Mutating a nanobody against a HicB-like antitoxin

The starting design is a 124-residue nanobody docked on a HicB-like antitoxin domain-containing protein from Rhodospirillaceae. All structures and binding outcomes here are computed predictions, with nothing measured in an assay.

Target: MARYPAWLHRPVDAGDELVVSFPDLPGCLATGETEEEALTQAEAALTLHLEGFTQDGIAPPPPQALGAHLSSAPAQAALLLITARPPKAPAVRVNITVDKNLLVDIDAAAADSGHTRSGFLAEAARRMMRG

Starting nanobody: QVQLVESGGGLVQAGGSLKVSCAASGRSISNLFMAWFRQAPGKEREFVSGISPGGFIDYADSVKGRFTISRDNTKNTVSLQMDSLKPEDTAVYYCAAPETSKGGHVLSFGKFYWGQGTQVTVSS

Folding the sequences together gives this model.
């Protein structure tokens, strides 16, 4: 699992959001109303940001040592280490049997929503498992 | 829904300055994270700067110290003042707002409303 240094920025005024920034990953940011929420969102943001590099076929900037960032520490910020969540498991090939007419409808719906057949079925399964 | 329109692009010589602006309509930007991205020909769209509702500001390393992002919630605008411009700053500059104000924002890879862009060209 990849681990990156991050700054937790204190709010300027009461009621302002807390912000987590990643000095090695410009444009990777998270916010929250509490520290717990900001850190949870920072893990999610880091994970998505690194997945973006993988999808683009580009290696992400490596995390620098904590000491490398101390001379540029932002005012009112705490230094943390944030761990990305594990990457998605590799896709596996499966064979399924479905009604012929339903499959036609699945493919039409997938195309209308910008999904592949596999992507549509995976999303439908996720939604069904949630509710 | 928010609509974003950039303006202020143009041709400028290296070392010069230029200010681009983004006018938002359809909803207030006061509780939205706002960002500028740019895309040079043949390259991926890249993060330039972002500003949170509470005024937290982030810059890409390549523009830090030369560019200044600001927001004006009264005018519903976001601006990017670009000083000490270099030929490598040549790009179409896009204003962006995330589709949701809730939770974490991955500015480089999240879902955004985008403007149409404004061309900035820096000649040597």

Numbering is sequential along each chain rather than by an antibody scheme. The binder's CDR2 lies against the target's strands: F56 covers target H9, V19, S21 and L29, while S52 and the G54 backbone hydrogen-bond to target E17. Binder F33 and D58 also touch target L29, and framework F47 rests on the target's P26–G27 loop. In CDR3, L107 makes a backbone hydrogen bond to target G27, while V106 and F109 lie along a target helix from A45 to F53. Binder E44 sits near the similarly charged target D56.

Each variant mutates the parent, meaning the best design so far, which stays in place unless a variant improves on it.

1. Relative to the parent, G104F+S108A is predicted to leave the association about the same. Binder G104 only grazes the target, whereas F104 spreads over target A30, Q41, A44, A45 and L48, and binder G103 gains a backbone bond to target T31. Position 108 remains marginal. The contacts do not explain why the added packing brings no gain.

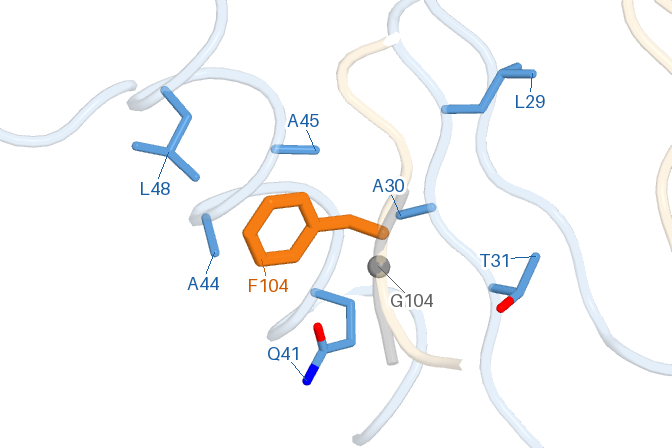
G104F beside target A30, Q41, A44, A45 and L48, with the old side chain gray, the new one orange and target residues blue. Dashes in these pictures mark polar contacts in a single prediction; the text goes by what most predictions agree on, which may be fewer bonds.

2. Owing to L107H, the modelled complex ends up about as strong as before. The pose shifts, and the backbone bond from position 107 moves from target G27 to L29. Binder H105 and V106 pick up packing while D58 and F109 lose some, plausibly an even trade.

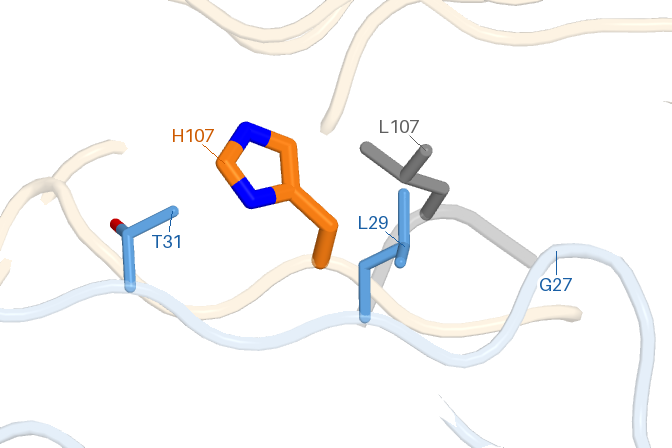
L107H with target G27, L29 and T31.

3. Applied to this binder, F56L is predicted to be detrimental to binding. The variant has no reliable pose to inspect. The parent's flat ring spans target H9, V19, S21 and L29, a patch that the smaller, branched leucine probably cannot cover.

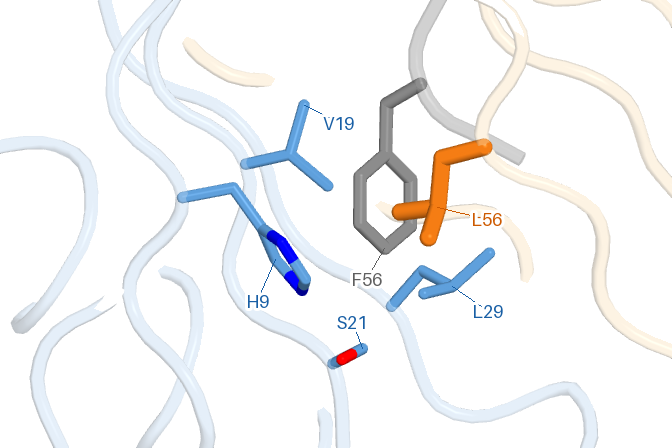
F56L with target H9, V19, S21 and L29.

4. Following H105Y+F109Y, the binder is expected to hold about as tightly as the parent. Y105 turns a glancing contact into packing on target T31 and a backbone bond to L29. Y109 hydrogen-bonds to target D56 but leaves F53, so gains and losses may cancel.

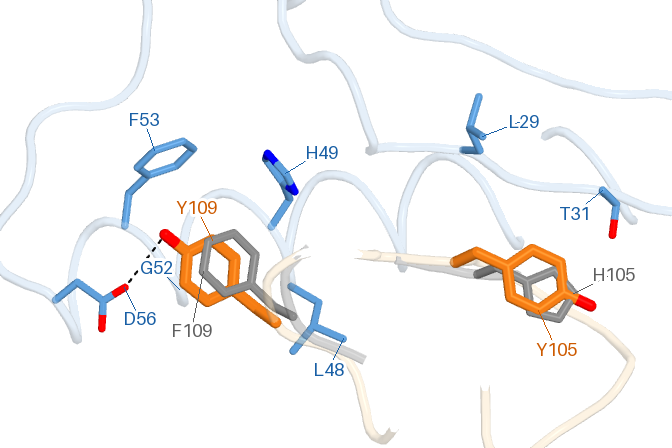
H105Y+F109Y with target L29, T31, H49, F53 and D56.

5. Relative to the parent, G54Y+F109L greatly weakens the predicted association. The model cannot place this variant with confidence. A bulky ring replaces the glycine beside target E17, and the ring lying on target H49, G52 and F53 is removed. Either change could be responsible.

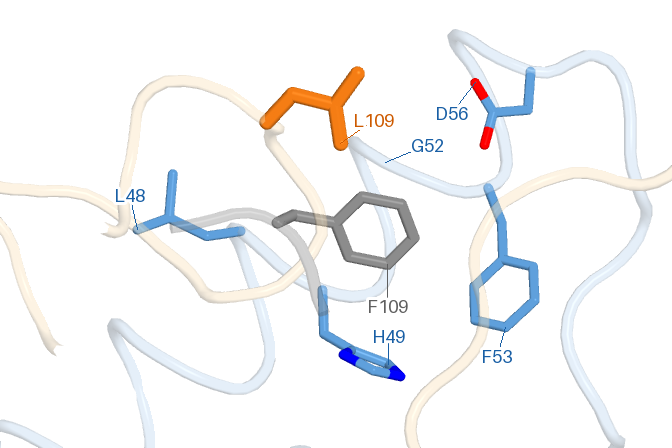
F109L near target H49, G52 and F53, with the variant laid onto the parent's pose.

6. Owing to L107T, the modelled complex strengthens greatly. Leucine lies on target G27 and L29, whereas threonine sits against L48 and H49 on the helix and hydrogen-bonds to H49. Binder G104 gains a backbone bond to target T31, binder H105 packs on target A30 and bonds to Q41, and binder E44 moves away from target D56. A small side chain with a hydroxyl seems to let CDR3 settle between strand and helix. This variant becomes the parent.

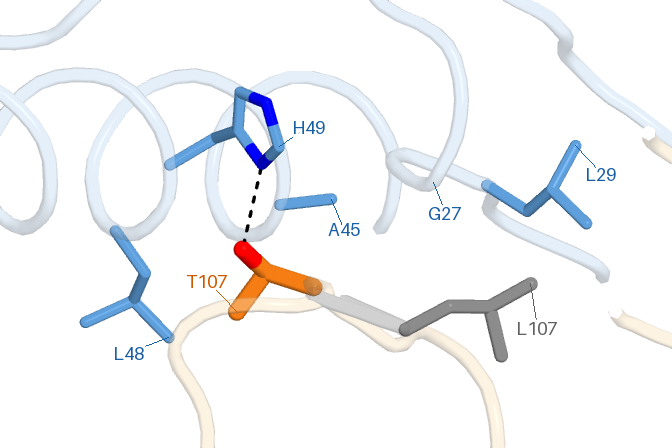
L107T with target G27, L29, L48 and H49.

7. Applied to the new parent, H105Y+F109Y is predicted to be strongly detrimental. Y105 reaches target L48 but gives up histidine's hydrogen bond to Q41, and Y109 loses contact with target D56. The same pair is neutral in variant 4, so its effect appears to depend on how CDR3 is seated.

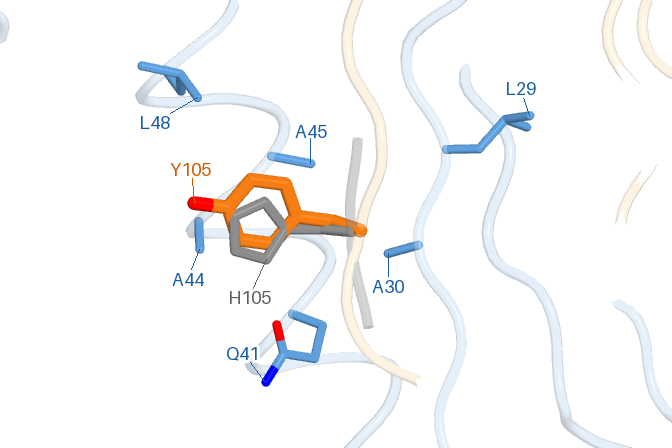
H105Y with target A30, Q41, A44, A45 and L48.

8. Following F109Y alone, the binder is expected to hold less tightly. The ring stays on target H49, G52 and F53 and now hydrogen-bonds to D56, while binder S108 stops packing on target G27. An extra hydrogen bond need not help, since its polar partners must first give up water.

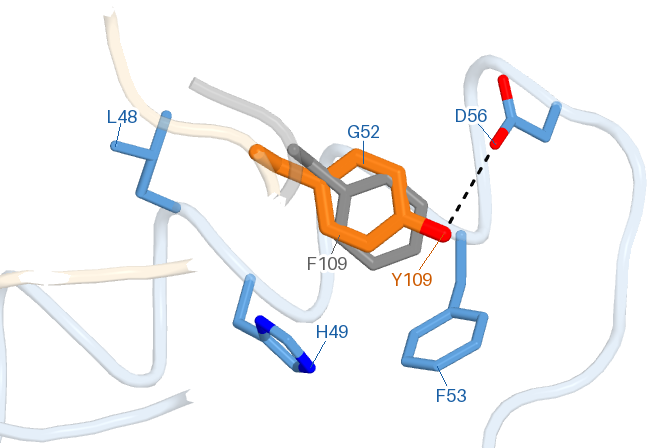
F109Y with target H49, G52, F53 and D56.

9. Relative to the parent, S101R+H105Y weakens the predicted association. Serine has no lasting target contact, while R101 forms a salt bridge to target D112, outside the main site. Y105 again loses the bond to target Q41, which may outweigh the salt bridge, though the two effects cannot be separated.

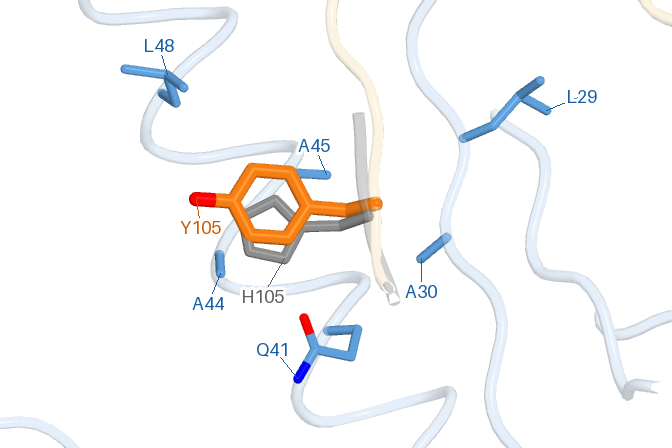
H105Y with target A30, Q41, A44 and A45.

10. Owing to H105Y+V106I, the modelled complex strengthens. Y105 lacks the bond to target Q41 but packs across A30, Q41, A44, A45 and L48. I106 keeps valine's backbone bond to target L29 and adds packing on that residue. Together they may fit this largely nonpolar surface more snugly, although neither is tested alone. Both mutations join L107T in the new parent.

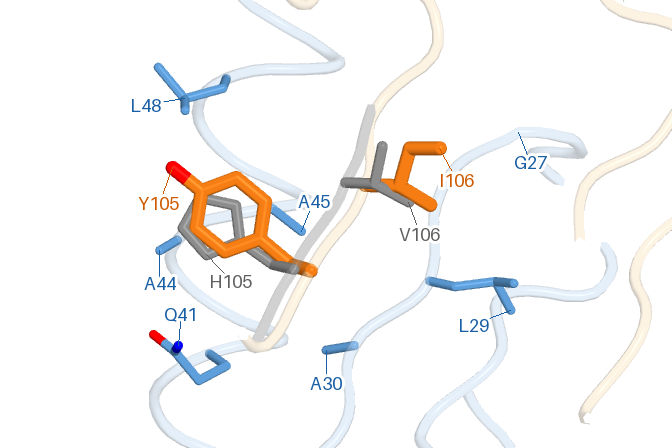
H105Y+V106I with target L29, A30, Q41, A44, A45 and L48.

11. Applied to this parent, G54D is predicted to be detrimental. The aspartate bonds to the backbone of target E17, but places a negative charge beside target D16 and E17, and binder S52 loses its bond to E17. Repulsion and crowding are both plausible causes.

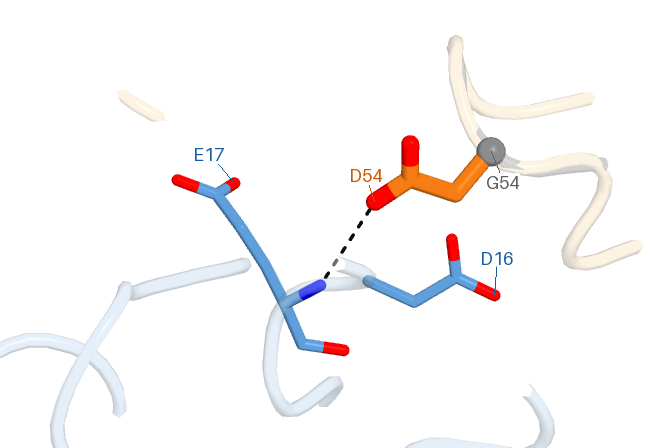
G54D with target D16 and E17, the parent laid onto the variant's pose.

12. Following F33Y+F109Y, the binder is expected to hold far less tightly. Y109 bonds to target D56, and Y33 keeps target L29 but loses T31. CDR2 also loosens: binder S52 and G54 release target E17, and binder F56 leaves target L29. The hydroxyl at 33 may be disturbing that neighboring loop.

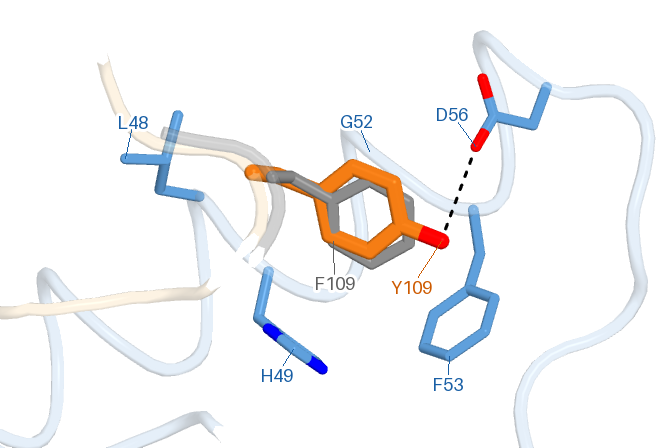
F109Y with target H49, G52, F53 and D56.

13. Relative to the parent, G54D+S108P greatly weakens the predicted association. D54 again meets the target's acidic loop. P108 packs on target G27 and H49 but loses serine's backbone bond to G27, consistent with proline having no amide hydrogen to donate. The drop exceeds that of G54D alone, suggesting that proline adds its own cost.

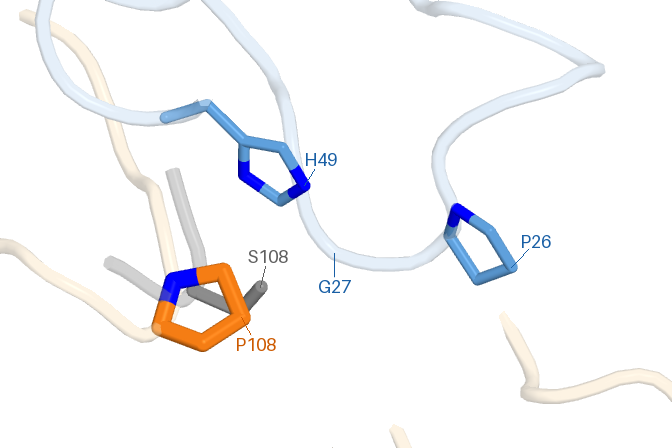
S108P with target P26, G27 and H49, the parent laid onto the variant's pose.

14. Owing to F109Y, the modelled complex weakens on this parent too. Y109 retains the packing on target H49, G52 and F53 and bonds to D56, and binder T107 gains contact with target L48. The contacts show no obvious loss to account for the result.

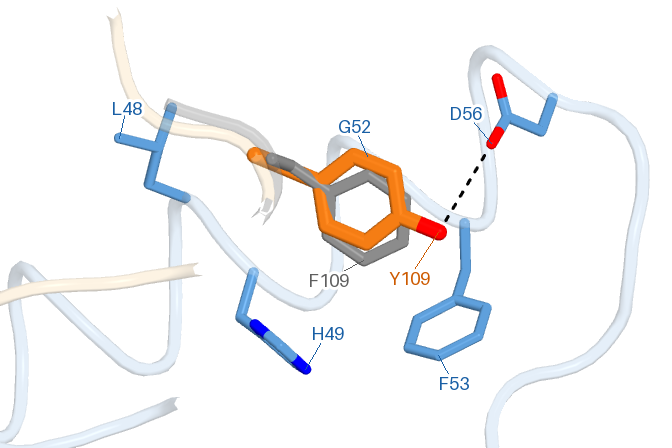
F109Y with target L48, H49, G52, F53 and D56.

15. Applied to this binder, G54S+S108H is predicted to be strongly detrimental. S54 touches target D16 and still bonds to E17. H108, however, loses the backbone bond to target G27 and only skims the surface, and binder Y105 leaves target Q41. Histidine may be too large here, but the serine could share the blame.

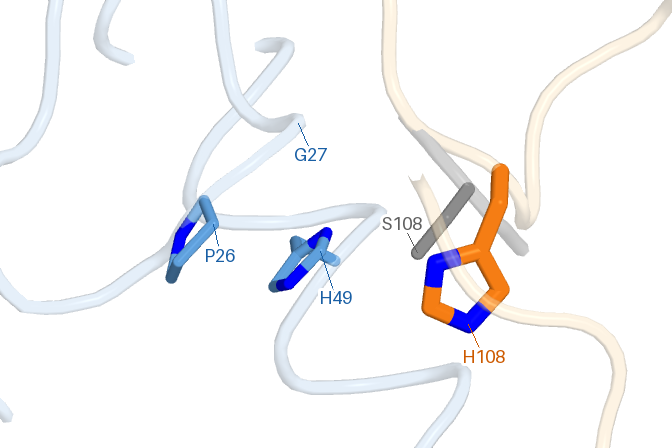
S108H with target P26, G27 and H49.

16. Following G55P, the binder is expected to hold far less tightly. Glycine only brushes target E17 and proline makes no lasting contact, yet binder S52 and G54 lose their bonds to E17. Rigid proline probably cannot adopt the backbone shape that positions these neighbors.

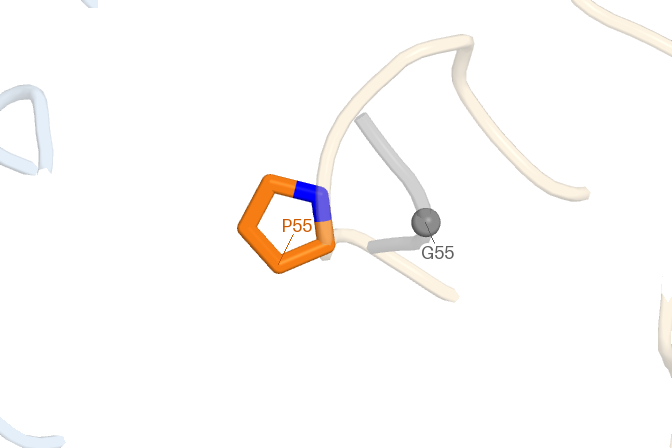
G55P, with the parent laid onto the variant's pose and no target residue close enough to draw.

17. Relative to the parent, Y59F+F109Y weakens the predicted association. Either ring at 59 sits at the edge of contact with target P26. Y109 packs as phenylalanine does, this time without a bond to target D56. The result resembles F109Y alone, so there is no sign that Y59F compensates.

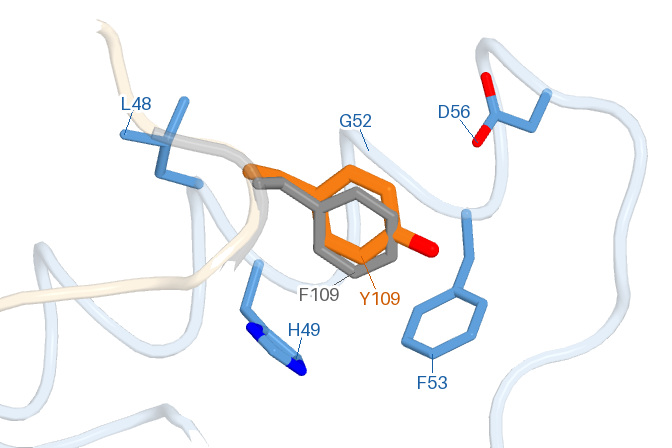
F109Y with target H49, G52, F53 and D56.

18. Owing to F56L, the modelled complex weakens greatly. Leucine still reaches target H9 and V19 but loses S21 and L29. This supports the inference from variant 3 that the patch needs a broad ring.

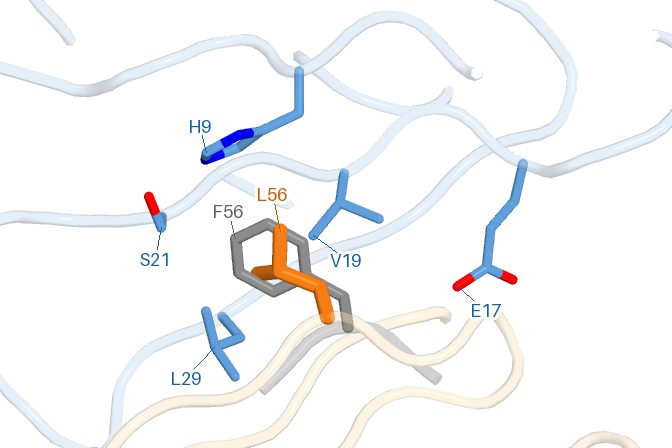
F56L with target H9, V19, S21 and L29.

The best design overall is variant 10, carrying H105Y+V106I+L107T. Its predicted binding is far better than the starting design's, and its modelled interface is moderately confident.

Final nanobody: QVQLVESGGGLVQAGGSLKVSCAASGRSISNLFMAWFRQAPGKEREFVSGISPGGFIDYADSVKGRFTISRDNTKNTVSLQMDSLKPEDTAVYYCAAPETSKGGYITSFGKFYWGQGTQVTVSS

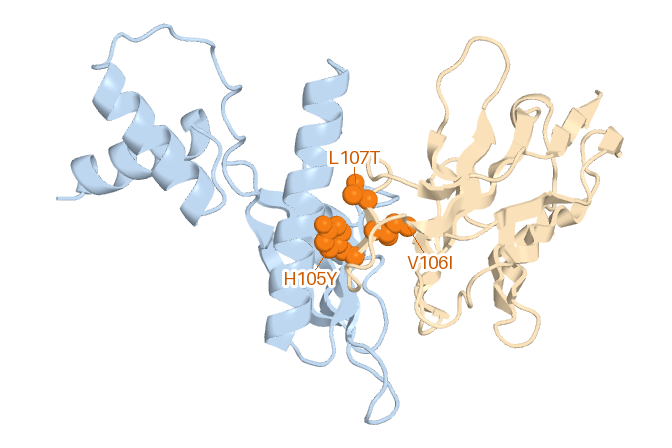
The final complex, with the target pale blue, the binder pale orange and the side chains that differ from the start as orange spheres.

The predictions favor a CDR3 that runs along the target's backbone, with binder G104, I106 and S108 bonding to target T31, L29 and G27 respectively. Position 107 does best with a small threonine that bonds to target H49. Tyrosine at 105, covering target A30 and the helix from Q41 to L48, is favored when paired with isoleucine at 106 against target L29. Phenylalanine is preferred at binder 56, across the target's strands, and at 109, on target H49, G52 and F53. In CDR2, the predictions favor keeping S52 and the glycines at 54 and 55, which appear to preserve the bonds to target E17.

They argue against a negative charge near target D16 and E17, proline at binder 55, leucine at 56, and tyrosine at 109 even when it bonds to target D56. Proline or histidine at 108 and tyrosine at 33 also look unfavorable, though each is seen only alongside another mutation.